# Minibinder design against a Bacteroidales amidophosphoribosyltransferase

Target sequence: MSSLKQHIGYLIDLFYPRICLICGRALQSHEKHLCMYCIQNIPRTQFHSHSEDNIMEHLFRGKVQIEKAVAFFYFTHHGDYRHLIHQIKYRGEKECARYLGEIYARELGAEFFTDIDLLVPVPLHPKRLRKRGYNQSEWIAMGISDFTGKDIARYLIHRCGTSETQTNKGIYKRWENTQNIFTLGNTSEAEGKHLLLIDDVVTTGATLLSCANTLSNIKNIKISLLTLAMAQ

Starting minibinder: SLDKLSKKERKILRKVIDILIPLSRAMIKIIRKELKAVKAKKVKDDEGKSDQKFDIAMLIRMIENQKAYIKLLKETKAQL

Here is the predicted structure of the unmutated complex.
Amino acid sequence: MSSLKQHIGYLIDLFYPRICLICGRALQSHEKHLCMYCIQNIPRTQFHSHSEDNIMEHLFRGKVQIEKAVAFFYFTHHGDYRHLIHQIKYRGEKECARYLGEIYARELGAEFFTDIDLLVPVPLHPKRLRKRGYNQSEWIAMGISDFTGKDIARYLIHRCGTSETQTNKGIYKRWENTQNIFTLGNTSEAEGKHLLLIDDVVTTGATLLSCANTLSNIKNIKISLLTLAMAQ
Amino acid sequence: SLDKLSKKERKILRKVIDILIPLSRAMIKIIRKELKAVKAKKVKDDEGKSDQKFDIAMLIRMIENQKAYIKLLKETKAQL
């Protein structure tokens, strides 16, 4: 660029600066979505490193066979990092979800993924997908794939919407209206595979448990779990 | 550096800055209007109160960023 174009470009870039999604600080040229301080201080669970202290695995013990369960960071309902997840879910920050997925995959290391065959994003309820415009778990999976090269199984599992069951309220025993009904799609590529089930947040584990139980119907399957966050 | 710009190029940059300053001031007015609206929301639950507090802090930071930008524009213009 000529010197004039360089000066004009610099001033235009500063008019609407990229800002850290946690603290609001203007991002430097090498920073994406979060400043280095906020990345350094993200409250990491380190569940990969300390398997005996992994409270995420405890949520599923005795309920479904899980090979590994990891979450990138903790958050509280009132903490700064809750707002990061909120922005990913409701404010269009899907590129941040991809970025955090890649960071976490790099921190786990290639060795963690050696026995993982397929990435499986937890499907979003159809109503929420229409409203939100994207599935944040799919964008996290894309970030993991960017580092690992693992394929994403986008059509393996679907989430049913059943709000049309208002007539079923009088016949509750035959028809249930639930947000956690999952159905299998084409399972041929998943048979005998080790799946990494991906979601943005784990709280009670109910969504992951329901999804994992549905996937467990696939022949000779192994399931591991990964989320960006664990609510405390 | 600004010293490498010709007289003609400096005039062009001066005109660009003259457009950017009022544009940035208009942005501050928009952000202040949004800040007032966010502060006025009556929020009852703890999560909603936390979201409101966060949004207020971010809007205040955005105003601070725009004010610093106007200062930079004025300082740059003064060197031309």

All structures and effects on binding described here were computed rather than measured.

## 1. L2K/E47A/Y69L

The mutant L2K/E47A/Y69L was expected to be a far weaker binder than the starting design, which served as the first template. Originally, binder Leu2 rested on target His7, Glu47 hydrogen-bonded to His77, and Tyr69 lay against Leu11, Leu14 and Phe15 while hydrogen-bonding to the Leu11 backbone. Neither hydrogen bond is available to the new side chains, but without a reliable modelled complex the cause remained uncertain.

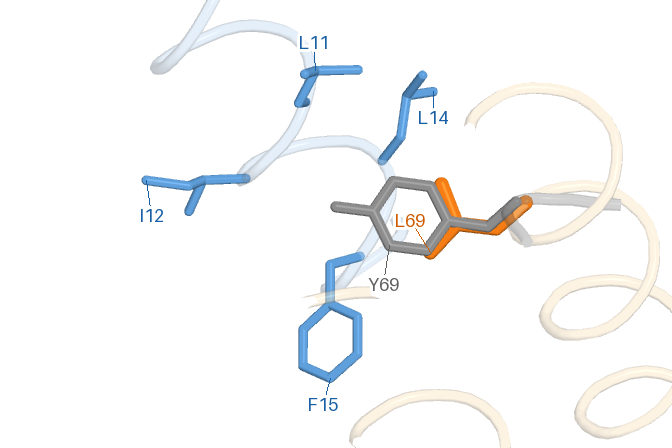
Y69L beside target Leu11, Leu14 and Phe15, with the old side chain gray, the new one orange and the target blue. Throughout, dashed lines are the polar contacts of just the one model drawn; the text follows the consensus of the predictions, so the two can differ.

## 2. E47L/D51N/F54I

These helix 2 edits were predicted to diminish binding sharply. Leu47 packed against target Arg82 instead of bonding to His77, and Ile54 retained His83 but missed Gln87. Neutral Asn51 lost the aspartate's salt bridge to Arg82 and hydrogen bond to His83, and binder Ser50 also released His83. Dismantling this polar network probably contributed.

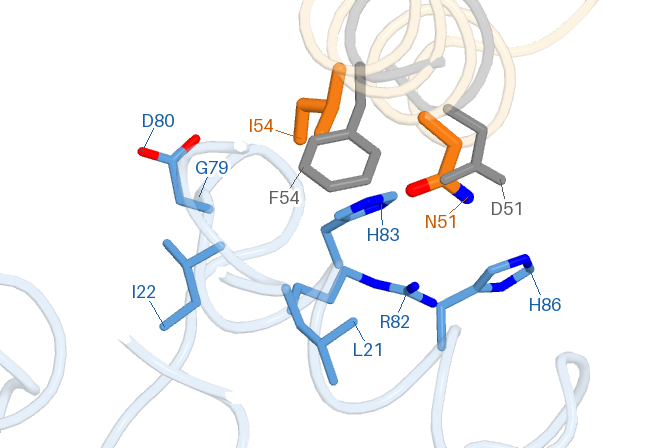
F54I and D51N near target Arg82, His83 and His86.

## 3. E9F/V16E/L23W

E9F/V16E/L23W, in helix 1, was a much poorer predicted binder. The original residues had packed against target Leu4, Ile8 and Phe15, respectively. The mutant could not be placed with confidence, although a charge facing Ile8 and added bulk at the other sites were plausible liabilities.

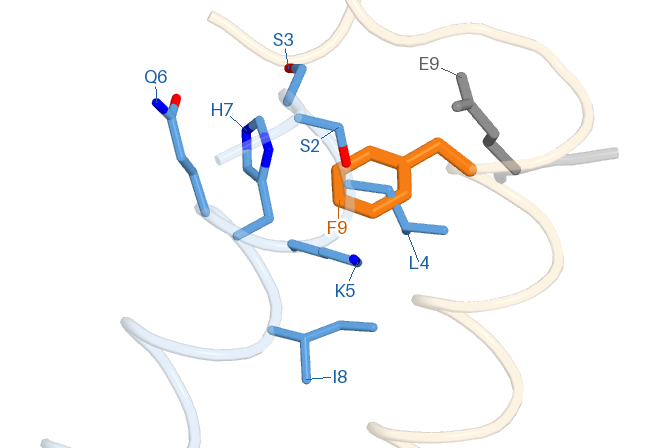
E9F near target Leu4, with the mutant overlaid on the template's pose.

## 4. D51E/M58I/Y69T

This combination was expected to reduce affinity. Glu51 preserved the bonds to target Arg82 and His83, and Ile58 touched Cys23 instead of Gly24. The small Thr69 reached only Leu14, through packing and a backbone hydrogen bond, while binder Met27 lost Phe15. Poorer coverage of Phe15 may have outweighed new packing elsewhere on Leu11 and Ile22.

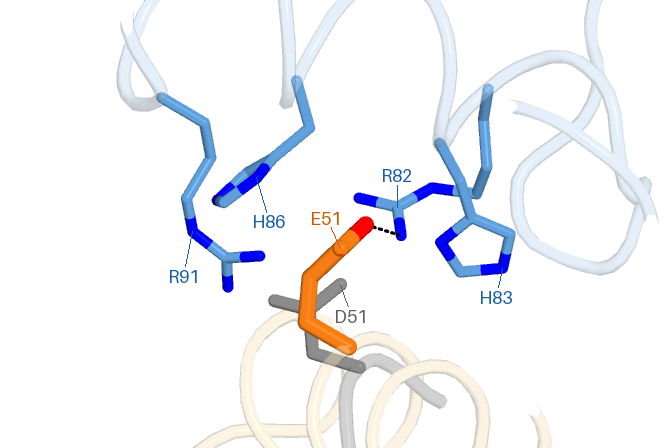
D51E among target Arg82, His83, His86 and Arg91.

## 5. G48P

Alone, G48P was predicted to diminish binding. Binder Gly48, in helix 2, had no persistent target contact, and proline only grazed target Arg82. The hydrogen bonds from Glu47 to target His77 and from Ser50 to His83 disappeared, possibly because the rigid ring altered the local backbone.

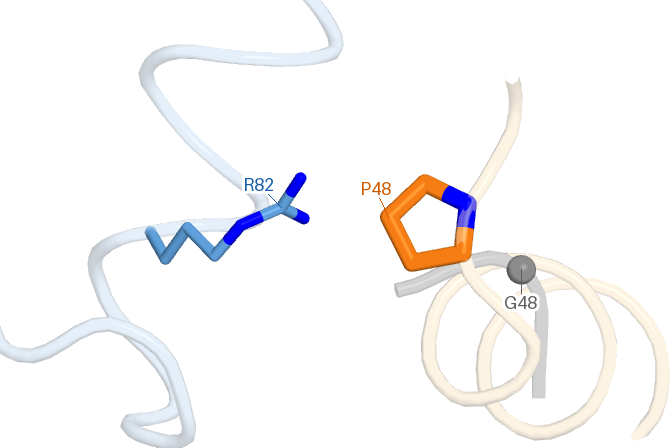
G48P next to target Arg82.

## 6. S50F/D51Y/F54L

A far weaker binder was expected from S50F/D51Y/F54L. All three original residues had engaged target His83, and Asp51 had also paired with Arg82. No dependable pose emerged, but two bulky aromatics in place of small polar groups may have suited this patch poorly.

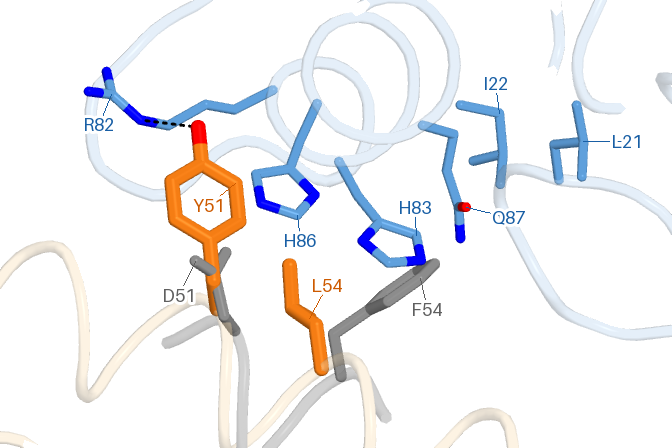
D51Y and F54L near target Arg82, His83 and Gln87.

## 7. L2I/S24A/F54I

Though all nonpolar, the edits L2I/S24A/F54I were expected to reduce affinity greatly. Ile2 scarcely reached target His7, whereas Ala24 kept the serine's contact with Phe15. Ile54 again missed Gln87, and binder Ser50 and Asp51 both lost their hydrogen bonds to His83. New packing on target Ile19 and Leu21 apparently did not compensate.

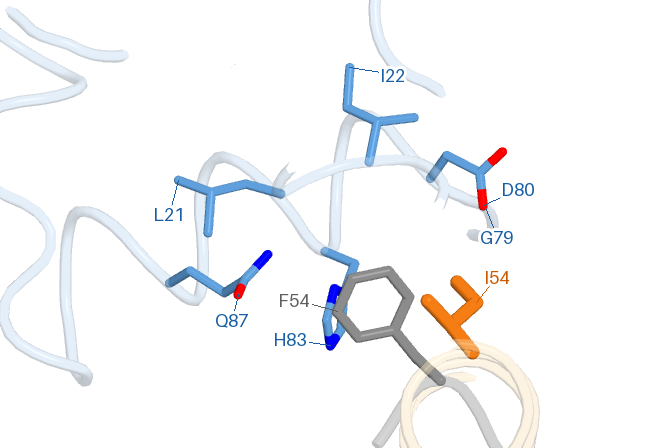
F54I near target Ile22, His83 and Gln87.

## 8. R61Q

R61Q was predicted to boost binding and became the template. In helix 2, Arg61 had touched only target Gly24, whereas glutamine also packed against Arg25. Binder Met58 gained Cys23 and Asn65 gained Arg25, although Phe54 lost Gln87. Removing a positive charge near Arg25 may have relieved repulsion and let the helix settle against this target loop.

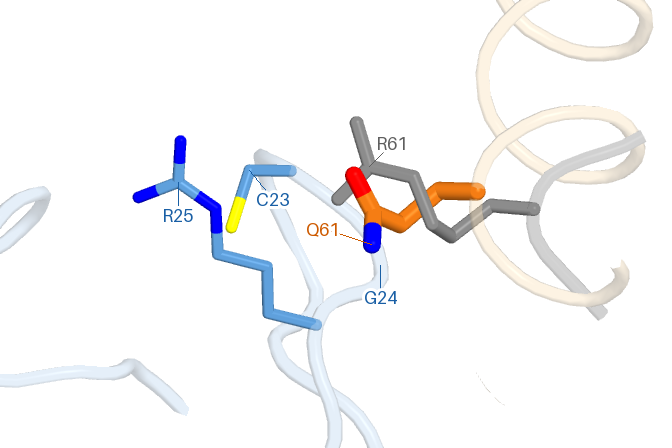
R61Q alongside target Cys23, Gly24 and Arg25.

## 9. L5F/L13N/Y69M

Relative to the new template, L5F/L13N/Y69M was a far poorer predicted binder. None of the new residues held a stable contact, where their predecessors had covered target Ser3, Leu4, His7, Leu11, Leu14 and Phe15. Binder Leu2, Glu9 and Ile12 also lost their partners, suggesting broad disengagement from the target's N-terminal helix.

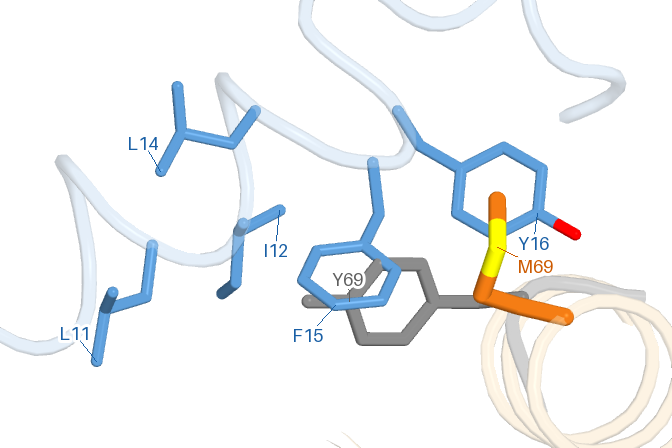
Y69M near target Leu11, Leu14 and Phe15.

## 10. G48P

On the Gln61 template, G48P was predicted to leave binding essentially unchanged, and it was not retained. Proline again only brushed target Arg82. Binder Ser50 and Asp51 lost their hydrogen bonds to His83 and Met58 left Cys23, while Phe54 regained Gln87. The contacts did not clearly explain why proline was tolerated this time.

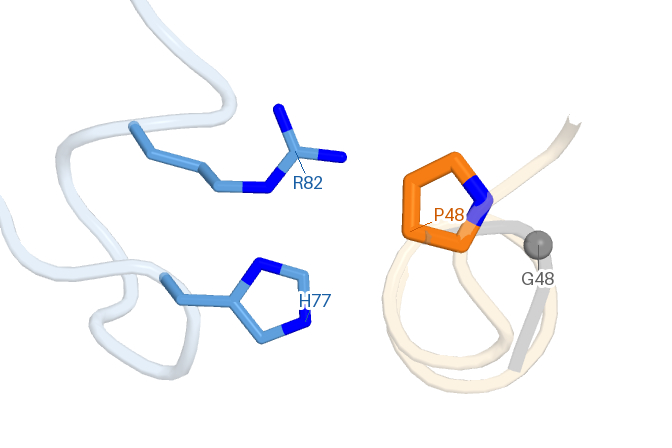
G48P near target His77 and Arg82.

## 11. L2I/L13V/F54Y

This mutant was expected to be a much weaker binder. Tyr54 added Gln87 packing and a hydrogen bond to the target's Leu21 backbone, and binder Ser1 bonded to His7. However, the β-branched Ile2 and Val13 lost the leucines' firm packing on His7, while binder Asp51 lost its bond to His83 and Asn65 left Arg25. These losses presumably dominated.

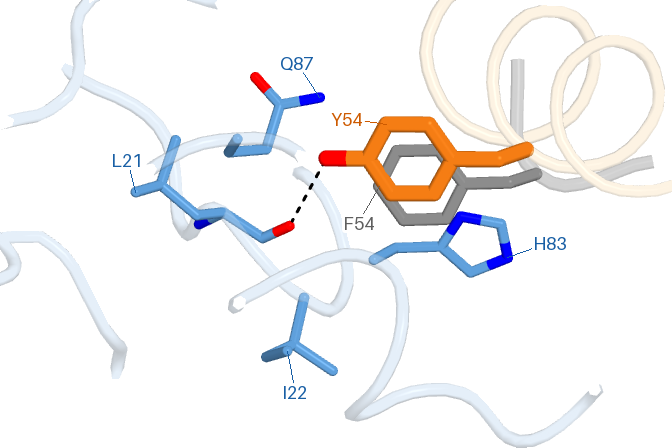
F54Y among target Leu21, Ile22, His83 and Gln87.

## 12. R10K

Predicted affinity was about the same with R10K, and the template was kept. Neither residue at this helix 1 position contacted the target consistently, so an exchange that preserved charge probably had little to disturb.

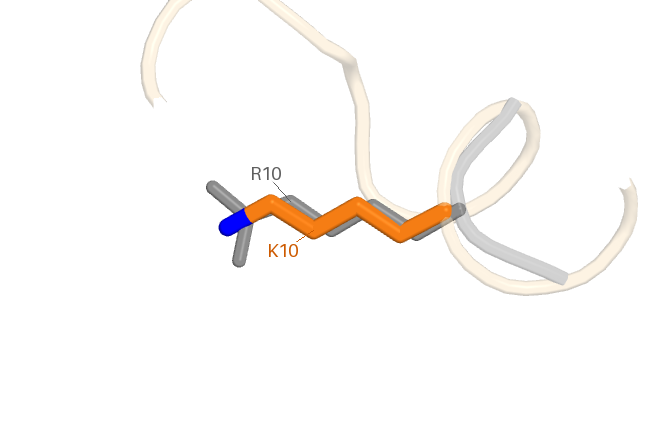
R10K, with no target residue close enough to be drawn.

## 13. E47L/F54L/Q61H

Together, these edits were predicted to diminish binding severely. In the template, Glu47 packed against target His77 and formed a salt bridge with Arg82, Phe54 lay on His83, and Gln61 met Gly24 and Arg25. Leucine cannot form that salt bridge, but the mutant's pose was too uncertain to single out any edit.

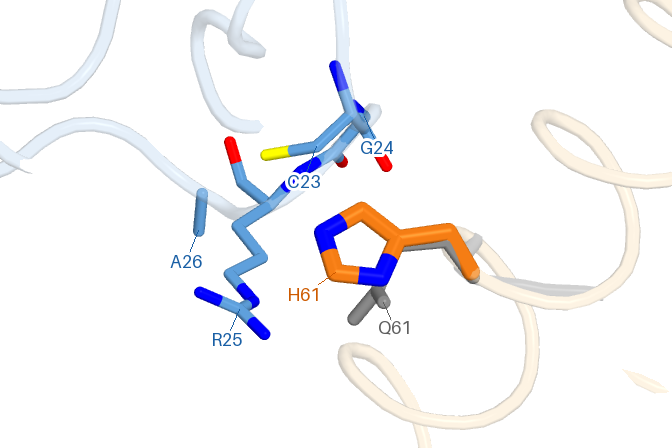
Q61H near target Gly24 and Arg25, with the mutant overlaid on the template's pose.

## 14. I12Y/L13V/I17W

A large reduction in affinity was expected for I12Y/L13V/I17W. The original helix 1 side chains had fitted against target Leu4, His7 and Leu11, respectively. No trustworthy complex was obtained, perhaps because the two large rings crowded closely packed helices.

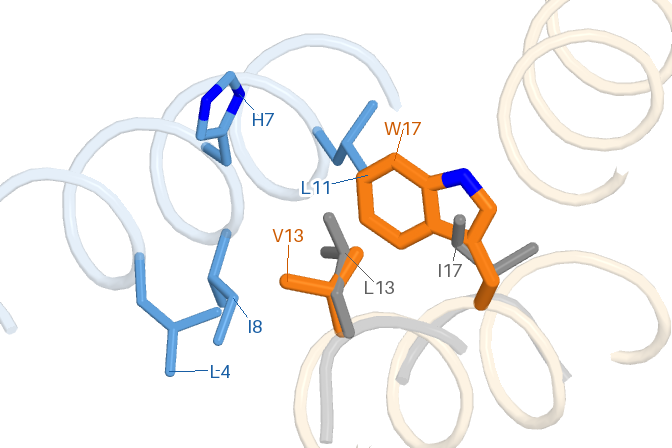
L13V and I17W near target His7 and Leu11, with the mutant overlaid on the template's pose.

## 15. A57K/I60K/A68D

A57K/I60K/A68D was expected to enhance affinity and replaced the template. None of these helix 2 positions had previously held a target contact. The long, cationic Lys57 formed a salt bridge with target Asp80 and a hydrogen bond to the Ile22 backbone, and binder Met58 gained Leu21. Lys60 and Asp68 made no lasting contact, making Lys57 the likeliest contributor, although it was never tested alone.

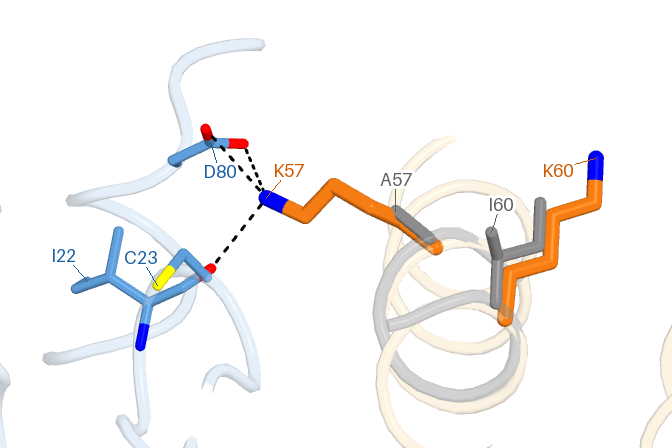
A57K and I60K near target Ile22, Cys23 and Asp80.

## 16. L23I

The conservative edit L23I gave a poorer predicted binder than the template. Both side chains packed against target Phe15 from helix 1, so the contacts offered no explanation. Isoleucine's β-branching may have fitted the helix less well.

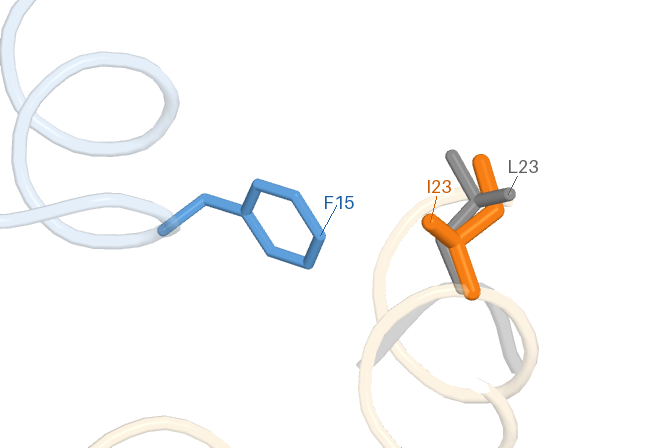
L23I beside target Phe15.

## Final design and requirements of the target

The best design carried A57K/I60K/R61Q/A68D and was expected to be a stronger binder than the starting sequence, with a confidently modelled interface.

Final sequence: SLDKLSKKERKILRKVIDILIPLSRAMIKIIRKELKAVKAKKVKDDEGKSDQKFDIKMLKQMIENQKDYIKLLKETKAQL

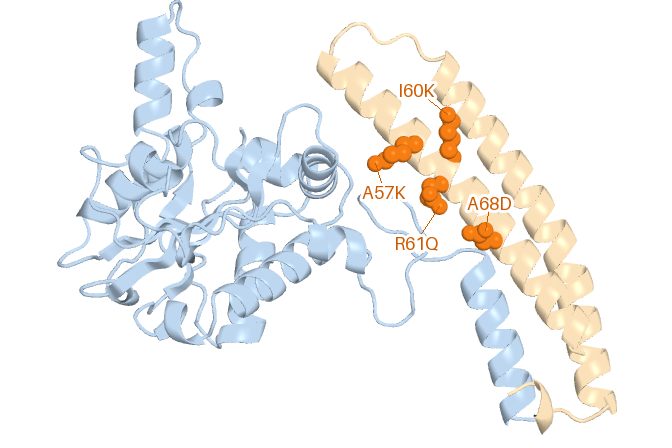
The final complex, with the target pale blue, the binder pale orange and side chains differing from the start as orange spheres.

Along the target's N-terminal helix, from Leu4 to Phe15, the predictions favored the original, largely aliphatic surface: binder Leu2, Leu5, Ile12, Leu13, Val16, Ile17, Leu23, Met27 and Leu73. Tyr69 added aromatic packing and a backbone hydrogen bond. At target Arg82, His83 and Arg91, the favored designs offered acids at binder positions 47, 51 and 55, a small hydrogen-bonding Ser50, and the Phe54 ring. The predicted gains arose beside the target loop from Ile22 to Arg25, with neutral, polar Gln61 and, probably, Lys57 reaching Asp80.

The predictions argued against arginine at binder position 61 and isoleucine at 23, and offered no support for proline at 48. They also disfavored bulky aromatics on the contact face of helix 1, removal of the acids facing Arg82, and replacement of Phe54 or Tyr69, although these edits were only ever assessed in combinations.